Q: The target is the copper chaperone PCu(A)C from Roseisolibacter, possibly a single domain of it.

Target sequence: MYVAFALLADAANVAVDGKLNILGVFDALHAASFPAVHPRVNLVARFKGQASDVGTHRLGLQVTGPGGATLLGHEAQLNIQALPAGVTDVDIPLVQTFDLPLERPGPHTVLLLLDGRVVAQLPLAVQGTGAAPVPAFQPPPGTLLS

Starting minibinder: SVSKEEYEKALEKAEKVVEELIEEGYDEDDIFLIKEEDQIKILVLDKKNNKELEYQFFSGGNYIKFESDRN

Modelled complex:
């Protein structure tokens, strides 16, 4: 099972039909001062898999700050039900909302783990609201959204 | 739009999970089944372990269970 895409957003939800509603995709945050808490960051992902992936999986979310400090860690359980007749593909949306403590500006990293393995790695630039420099973040080729 | 059939399948699974939680010993008054237009969730307060559980249901009764410490 693998991640087809992962991103951060201001708001997101999963409808019961599996559609993702995503609003305000971002890769940078601003804070007036530090330490701060940025409320309601949404991690959005879509998992793709096969019939052999039916069952229970462990999801992990980690956020690291400048210098590798761990700021946040969450775990979740993903339960994939038996597939209907004629269906061979697993397609699983994920929205995980969290409050993000921020200790200082600089490069942060959001990690998504599946069964103990890193499956997505999202850079997140954090800046103060003064005359802050442009974030050092540069998206990988092919990450344009729309 | 969310089909009535998909919504009802997710709700049926959510109701079974509520029954399982009660059987596991959670207090019924600490289990909240939340039904919104396009979403079905369960929130569980685990006062003994100072934890909160959240279930999010979607297509075919698939779900994600989140567990967080309240400390």
């Amino acid at each position: 099972m693998y991640v087809a895409f992962a991103l951060l957003a201001d708001a997101a939800n999963v409808a019961v039909d599996g559609k993702l509603n995503i609003l305000g995709v971002f890769d940078a945050l601003h804070a007036a001062s530090f330490p701060a808490v940025h409320p309601r960051v949404n991690l959005v992902a879509r998992f793709k898999g096969q019939a052999s992936d039916v069952g229970t999986h462990r999801l992990g979310l980690q956020v690291t700050g400048p210098g590798g400090a761990t700021l946040l860690g969450h775990e979740a359980q993903l339960n994939i039900q038996a597939l209907p007749a004629g269906v061979t593909d697993v397609d699983i949306p994920l929205v995980q909302t969290f409050d993000l403590p921020l200790e200082r500006p600089g490069p942060h990293t959001v990690l998504l783990l599946l069964d103990g393995r890193v499956v997505a790695q999202l850079p997140l630039a954090v800046q103060g609201t003064g005359a802050a420099p442009v974030p050092a973040f540069q998206p990988p080729p092919g990450t344009l959204l729309s | 739009s969310v089909s009535k059939e998909e919504y009802e399948k997710a709700l049926e699974k959510a109701e079974k999970v509520v029954e399982e939680l009660i059987e596991e010993g959670y207090d019924e008054d600490d289990i909240f089944l939340i039904k919104e237009e396009d979403q079905i969730k369960i929130l569980v307060l685990d006062k003994k372990n100072n934890k909160e559980l959240e279930y999010q249901f979607f297509s075919g009764g698939n779900y994600i269970k989140f567990e967080s410490d309240r400390n």

A: Every structure and outcome here is a computed prediction, not a measurement.

Q: Binder loop residue Asp38 touches target Ala15 and makes a backbone hydrogen bond with target Val16. Binder Tyr63, in strand 4, bonds to and rests against target Asn79. Do Asp38→Val and Tyr63→Glu together make the association less stable?

A: Yes, far less stable in the prediction. No reliable binding arrangement emerges. Both changes fall where the two backbones meet, but their effects cannot be separated. The starting design remains the incumbent, the best so far.

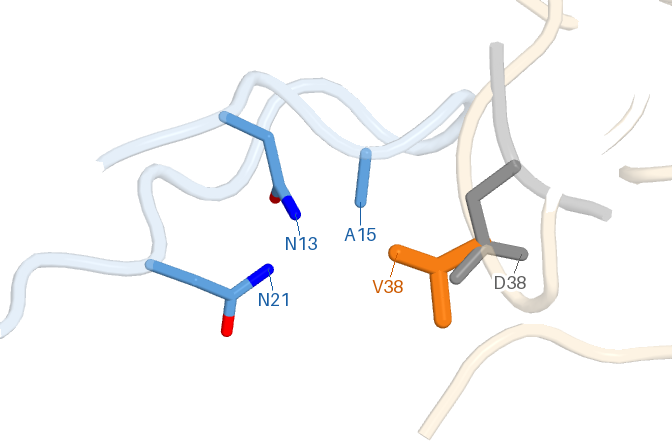
Binder Asp38→Val near target Asn13, Ala15 and Asn21, with the old side chain gray, the new one orange and target residues blue. Dashes in these pictures mark polar contacts in a single prediction; the discussion ignores those that don't recur across predictions.

Q: Binder Val2, in a loop, touches target Val16 and Asp17. Does Val2→Ile improve binding?

A: No, predicted binding stays about the same. Isoleucine keeps only the Val16 contact, and its extra carbon apparently adds nothing useful. Valine stays.

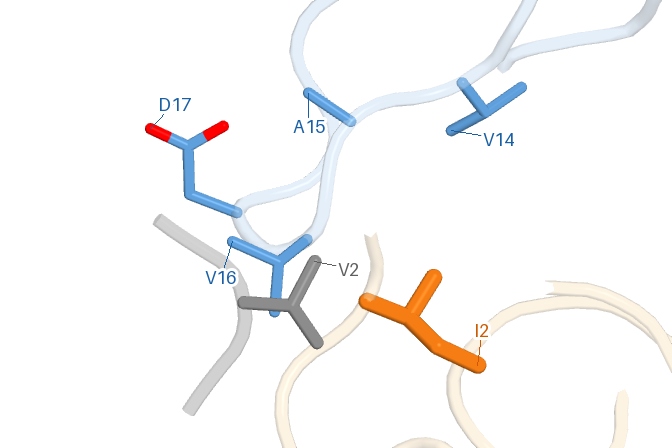
Binder Val2→Ile beside target Val16 and Asp17.

Q: Binder Tyr7, in helix 1, lies against target Val16. If Tyr7→Val went in with Asp38→Val, at the loop touching target Ala15 and Val16, would the complex be more or less stable?

A: Much less stable, as modelled, with no dependable placement of the binder. Valine may be too short to cover Val16 from position 7. Asp38→Val is common to both mutants that lose their placement, making it a suspect, though not an isolated cause.

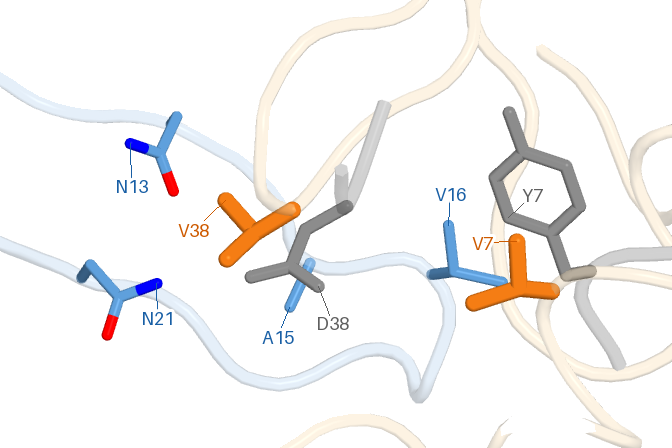
Binder Tyr7→Val and Asp38→Val near target Ala15 and Val16.

Q: In binder strand 4, Lys65 pairs its backbone with target Gln77 and leans on it, while Glu67 only grazes target Glu75. Are Lys65→Met and Glu67→Ile likely to make the binder stickier?

A: Yes, it is predicted to be far stickier, and both changes enter the incumbent. Met65 keeps the lysine's contacts, Ile67 gains a backbone hydrogen bond with Glu75, and binder Ile64 now reaches target Leu59. Replacing an acid beside Glu75 with a strand-favoring residue plausibly extends the pairing, though this mutant cannot divide the credit.

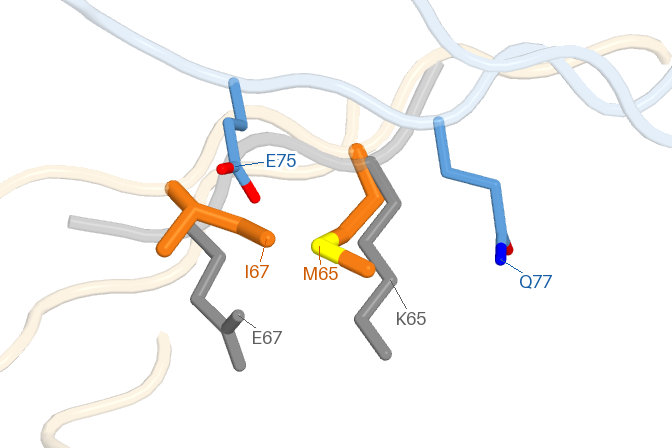
Binder Lys65→Met and Glu67→Ile beside target Glu75 and Gln77.

Q: In binder strand 3, Phe57 brushes target Val16, and Phe58 sits against target Val16, Ile92 and Pro93. Would Phe57→Tyr with Phe58→Ile be a gain or a loss?

A: A large predicted loss. Tyr57 stays peripheral, while Ile58 touches target Val14 and Ile92 but misses Val16 and Pro93. The smaller residue may fail to span this nonpolar patch, although the tyrosine could also contribute.

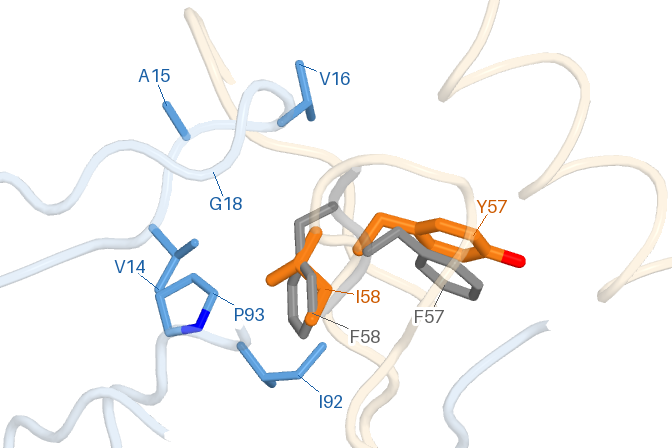
Binder Phe57→Tyr and Phe58→Ile near target Val14, Val16, Ile92 and Pro93.

Q: Claim: Phe58→Leu alone, replacing the binder ring that meets target Val16, Ile92 and Pro93, beats the incumbent. Agree or disagree?

A: Disagree; it is predicted to bind far worse. Leucine only skims target Leu78 and Ile92, and binder Ser59 loses its backbone bond to target Val16. Being hydrophobic seems insufficient here: the ring's breadth probably bridges separate target segments.

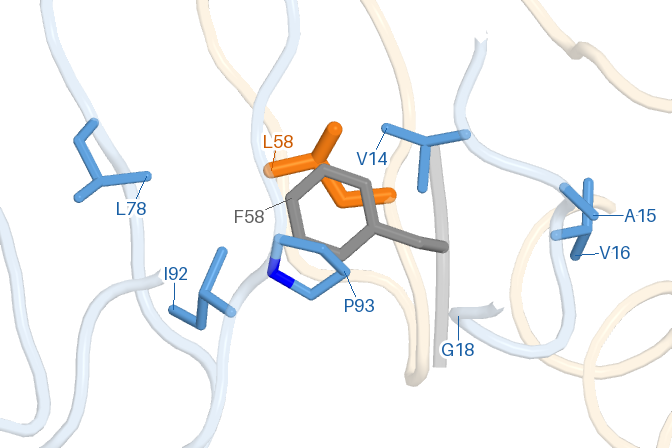
Binder Phe58→Leu among target Val16, Leu78, Ile92 and Pro93.

Q: Binder Ser59, in strand 3, hydrogen-bonds to the backbones of target Val16 and Asp17. Does Ser59→Glu destabilize the association?

A: Yes, the modelled association is less stable. Glutamate keeps the Val16 bond but merely rests against Asp17. Losing the small hydroxyl probably matters, and placing one acid by another may add to the cost.

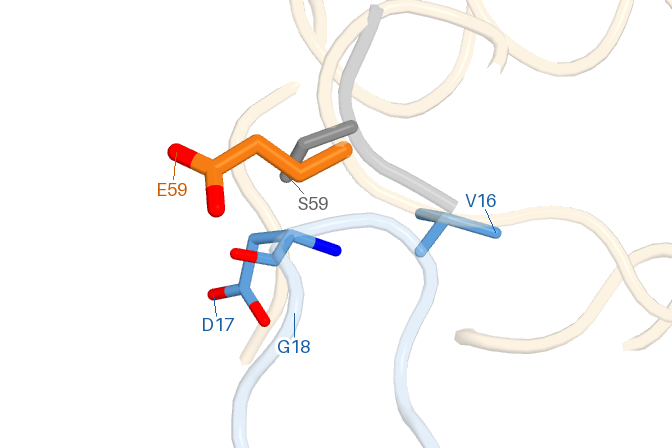
Binder Ser59→Glu beside target Val16, Asp17 and Gly18.

Q: Binder Glu6, in helix 1, lightly touches target Val16. Does Glu6→Asn improve binding when combined with Phe58→Leu at the target's Val16, Ile92 and Pro93 patch?

A: No, predicted binding is worse. Asn6 stays marginal, Leu58 again hardly reaches the target, and binder Val2 and Ile40 lose hold of Val16. The missing ring is the likely cause. The contacts do not explain why the drop is smaller than with Phe58→Leu alone.

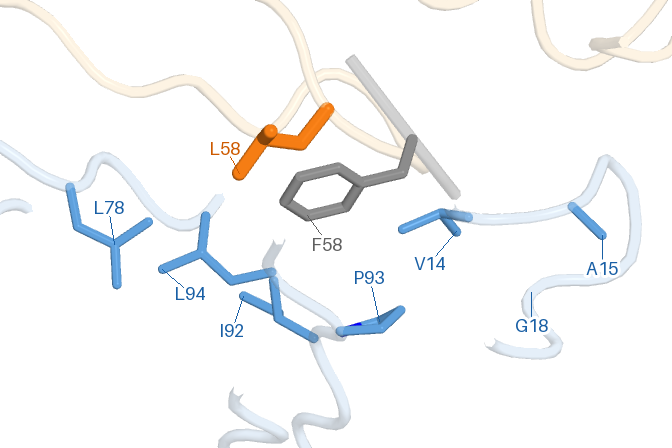
Binder Phe58→Leu near target Leu78, Ile92 and Pro93.

Q: In binder strand 4, Ile64 touches target Leu59, Leu78 and Leu94, and Phe66 touches target Ala76, Leu94, Val95 and Gln96. With Ile64→Met and Phe66→Leu, would the complex be more or less stable?

A: Far less stable, by prediction. Met64 meets target Ile92 and Leu94, Leu66 meets Ala76 and Leu78, and binder Ile67 loses its bond to target Glu75. The original shapes presumably fit this largely greasy surface better, but either change could be responsible.

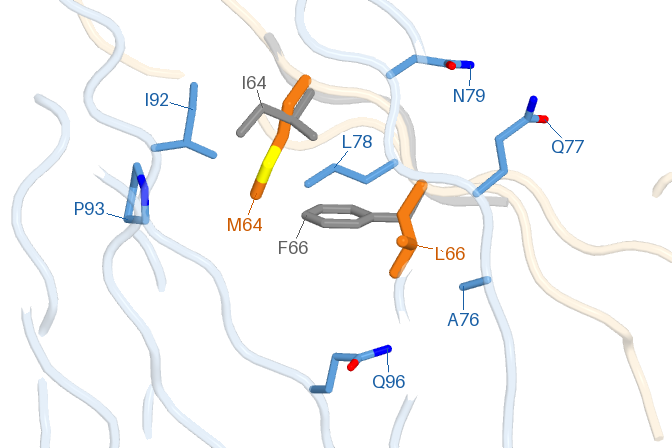
Binder Ile64→Met and Phe66→Leu near target Ala76, Leu78 and Ile92, with the old binder laid onto the new pose.

Q: Binder Lys13, in helix 1, leans on target Gln81, and binder Phe66 covers target Ala76 and Leu94 through Gln96. Are Lys13→Glu and Phe66→Tyr likely to make it stickier?

A: No, much less sticky in the model. Yet Glu13 hydrogen-bonds to Gln81, and Tyr66 to the backbone of target Val95. New hydrogen bonds do not guarantee a gain. Burying a hydroxyl or reversing a charge may be costly, but the contacts do not settle it.

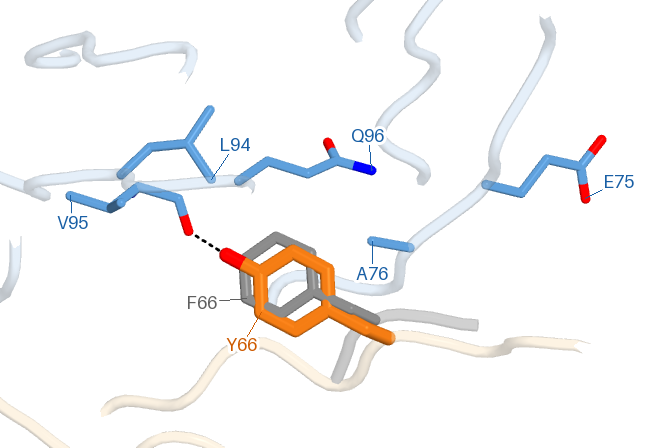
Binder Phe66→Tyr near target Ala76, Leu94, Val95 and Gln96.

Q: Binder Lys16, in helix 1, has no lasting target contact. Binder Asn62, in strand 4, bonds to the backbone of target Gln81 and touches target Ile92. Are Lys16→Glu and Asn62→Tyr a gain or a loss?

A: A large computed loss. Glu16 stays clear of the target, while Tyr62 trades the asparagine's contacts for target Pro84. Binder Tyr63 also loses its backbone bond with target Asn79. The bulky ring may disrupt this end of the pairing, though the charge reversal cannot be excluded.

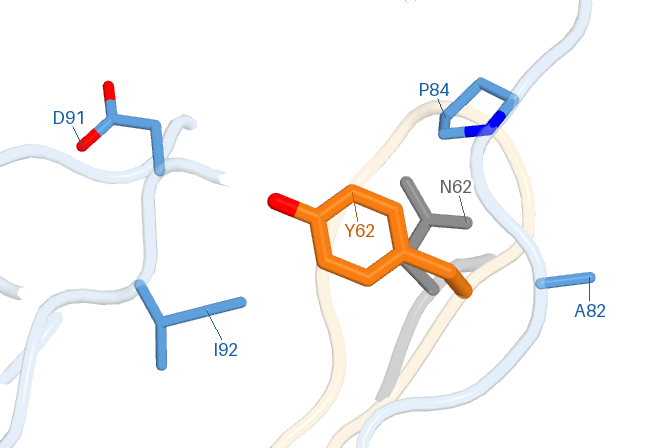
Binder Asn62→Tyr near target Pro84 and Ile92, with the old binder laid onto the new pose.

Q: Binder Phe57 only brushes target Val16. Claim: Phe57→Ser makes a better binder than the incumbent. Agree or disagree?

A: Disagree; predicted binding is far worse. Serine grazes target Val14, and neighboring binder Phe58 loses target Ile92 and Pro93. Phe57 may support the binder's own structure and so position its neighbor. Little target contact does not make a residue expendable.

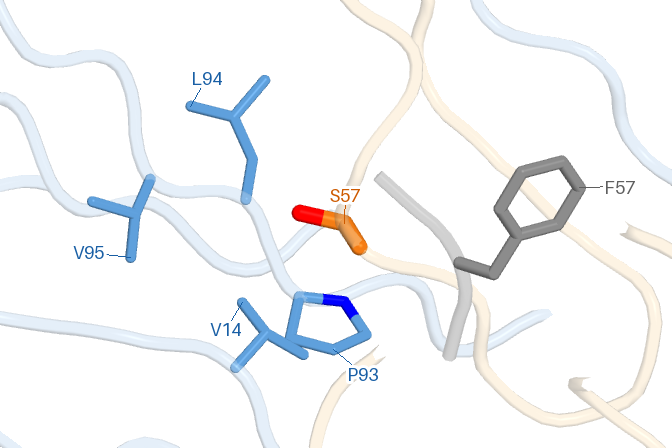
Binder Phe57→Ser near target Val14 and Pro93, with the old binder laid onto the new pose.

Q: Does Phe66→Met alone, at the binder site covering target Ala76, Leu94, Val95 and Gln96, make the association less stable?

A: Yes, the predicted drop is large. Methionine makes only glancing contacts, and binder Ile67 loses its backbone bond with target Glu75. A flat, rigid, nonpolar ring probably seats this stretch of strand better than a flexible chain does.

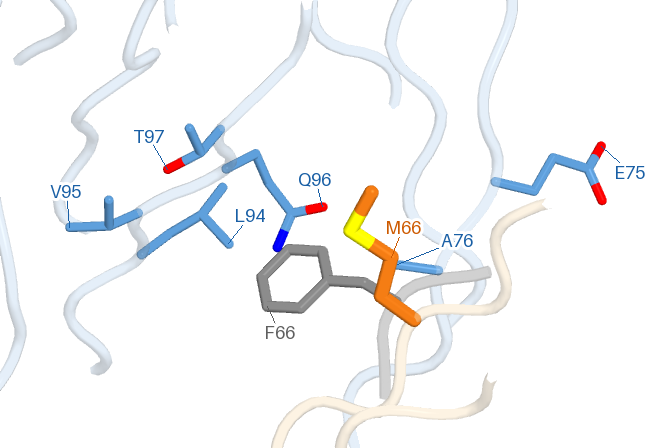
Binder Phe66→Met near target Glu75, Ala76, Gln96 and Thr97.

Q: Binder Ile67 pairs its backbone with target Glu75. Does Ile67→Gln improve binding?

A: No, it is expected to bind far worse. The bond disappears, and binder Ile64 and Phe66 lose target Leu59 and Leu94, respectively. Since uncharged glutamine also lacks the bond, removing the original acid seems insufficient. Isoleucine's branched, strand-favoring shape likely matters.

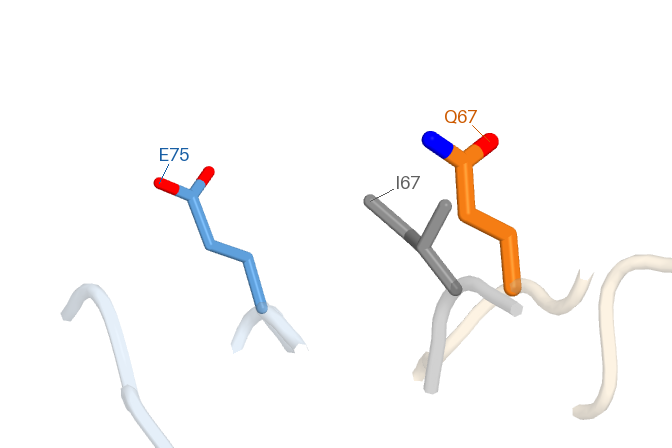
Binder Ile67→Gln beside target Glu75.

Q: Binder Tyr63 lies against target Asn79 and pairs with its backbone. With Tyr63→Leu, would the complex be more or less stable?

A: Much less stable, as computed, and the binder finds no convincing position. Leucine could in principle make the same backbone bond, so the tyrosine side chain seems to help hold the strand in place. That also fits the earlier mutant carrying Tyr63→Glu.

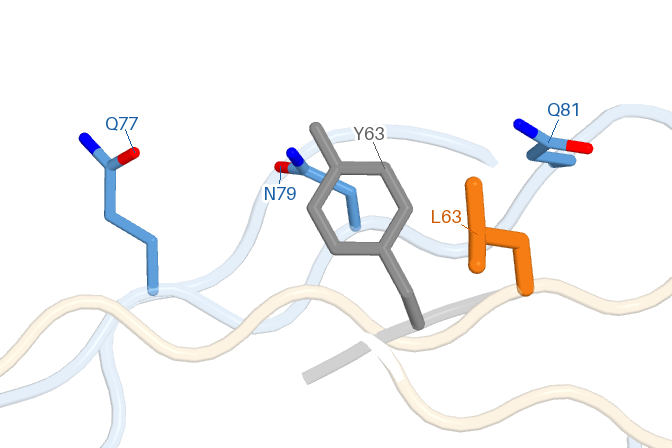
Binder Tyr63→Leu near target Gln77, Asn79 and Gln81.

Q: Binder Gln56, in strand 3, skims target Val14 and Val95, while binder Phe58 meets target Val16, Ile92 and Pro93. Are Gln56→Leu and Phe58→Asn likely to make the binder stickier?

A: No, the prediction is far less sticky, with no trustworthy docking. A small polar residue probably suits the nonpolar patch poorly, consistent with the other replacements at 58. Leu56's own effect is unknown.

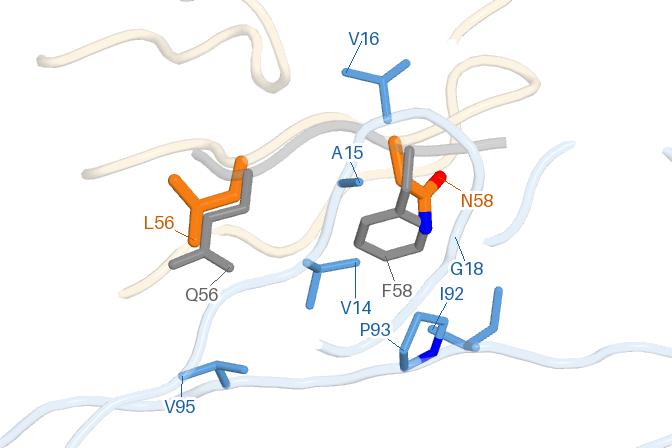
Binder Gln56→Leu and Phe58→Asn near target Val14, Val16, Ile92, Pro93 and Val95.

Q: Would Ser59→Phe, where the binder bonds to the backbones of target Val16 and Asp17, be a gain or a loss?

A: A predicted loss. The ring touches target Asp17, Gly18 and Asp91 and the Val16 bond survives, but the Asp17 bond goes. With both glutamate and phenylalanine falling short, this turn in the target seems to prefer a small polar partner.

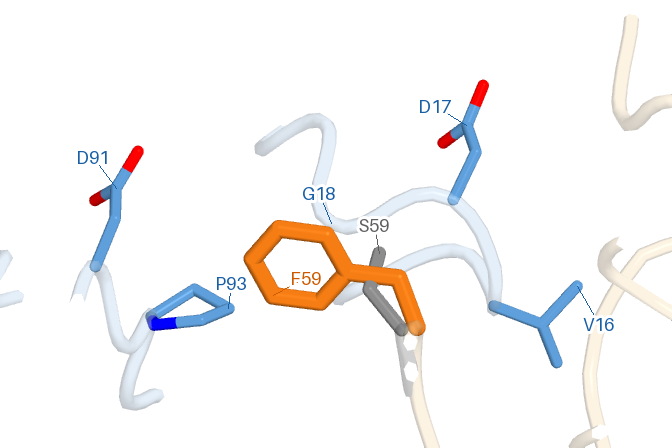
Binder Ser59→Phe near target Asp17, Gly18 and Asp91.

Q: Binder Phe57 brushes target Val16, and binder Met65 pairs with and leans on target Gln77. Claim: Phe57→Leu with Met65→Asn beats the incumbent. Agree or disagree?

A: Disagree; modelled binding is worse. Leu57 remains peripheral, but the binder shifts: Asn65 pairs with target Asn79 instead, and binder Asn62 loses its bond to target Gln81. Asparagine's weak preference for strands could let the pairing slip, or the missing Phe57 ring could contribute.

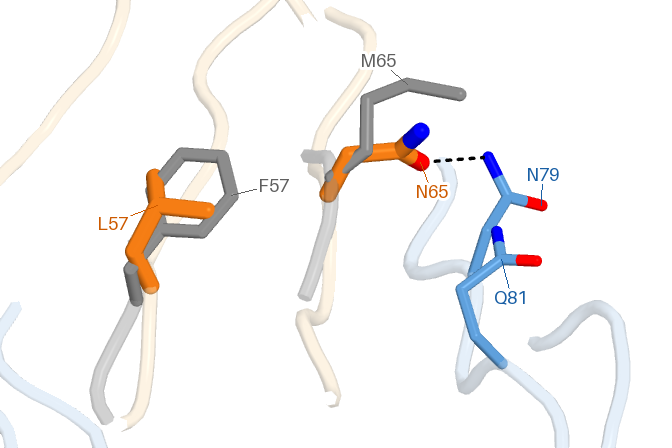
Binder Phe57→Leu and Met65→Asn near target Asn79 and Gln81, with the old binder laid onto the new pose.

Q: Binder Ser68, in strand 4, makes no consistent target contact. Does Ser68→Tyr make the association less stable?

A: No, it is predicted to become more stable, and this mutant becomes the incumbent. Tyrosine rests against target His74. Its ring probably reaches a surface that serine cannot, lengthening the interface beyond the Glu75 pairing.

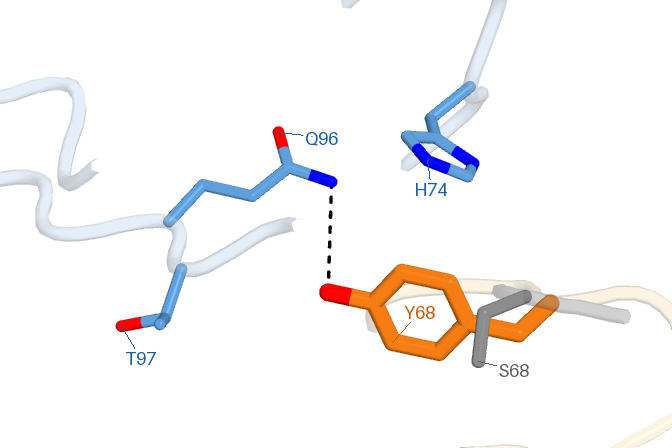
Binder Ser68→Tyr near target His74, Gln96 and Thr97.

Q: Which design is best overall?

A: The one carrying Lys65→Met, Glu67→Ile and Ser68→Tyr, predicted to bind far better than the start, with a confidently modelled interface.

Its sequence: SVSKEEYEKALEKAEKVVEELIEEGYDEDDIFLIKEEDQIKILVLDKKNNKELEYQFFSGGNYIMFIYDRN

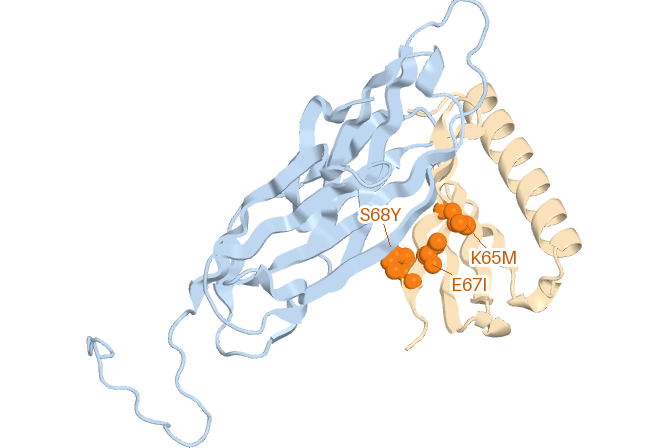
The whole final complex, with the target pale blue, the binder pale orange and side chains that differ from the start as orange spheres.

Q: What does this target want from a binder?

A: The predictions favor a strand paired along target Glu75, Gln77 and Asn79 through binder Ile67, Met65 and Tyr63. Position 67 suits a branched hydrophobic residue and 63 an aromatic one, while methionine's own contribution is unresolved. Binder Ile64 and Phe66 cover the nonpolar surface around target Leu94, with Asn62 bonding to target Gln81 at one end and Tyr68 meeting target His74 at the other.

They also favor enclosing target Val16 with binder Val2, Tyr7, Ile40 and Phe58, backed by backbone bonds from Asp38 and a small, polar Ser59. Phe58 bridges to target Ile92 and Pro93, apparently supported by Phe57.

The predictions argue against giving up the rings at binder positions 57, 58, 63 and 66, putting bulk or an acid at 59, or using a long polar side chain at 67. They favor added contact that leaves the backbone pairing intact.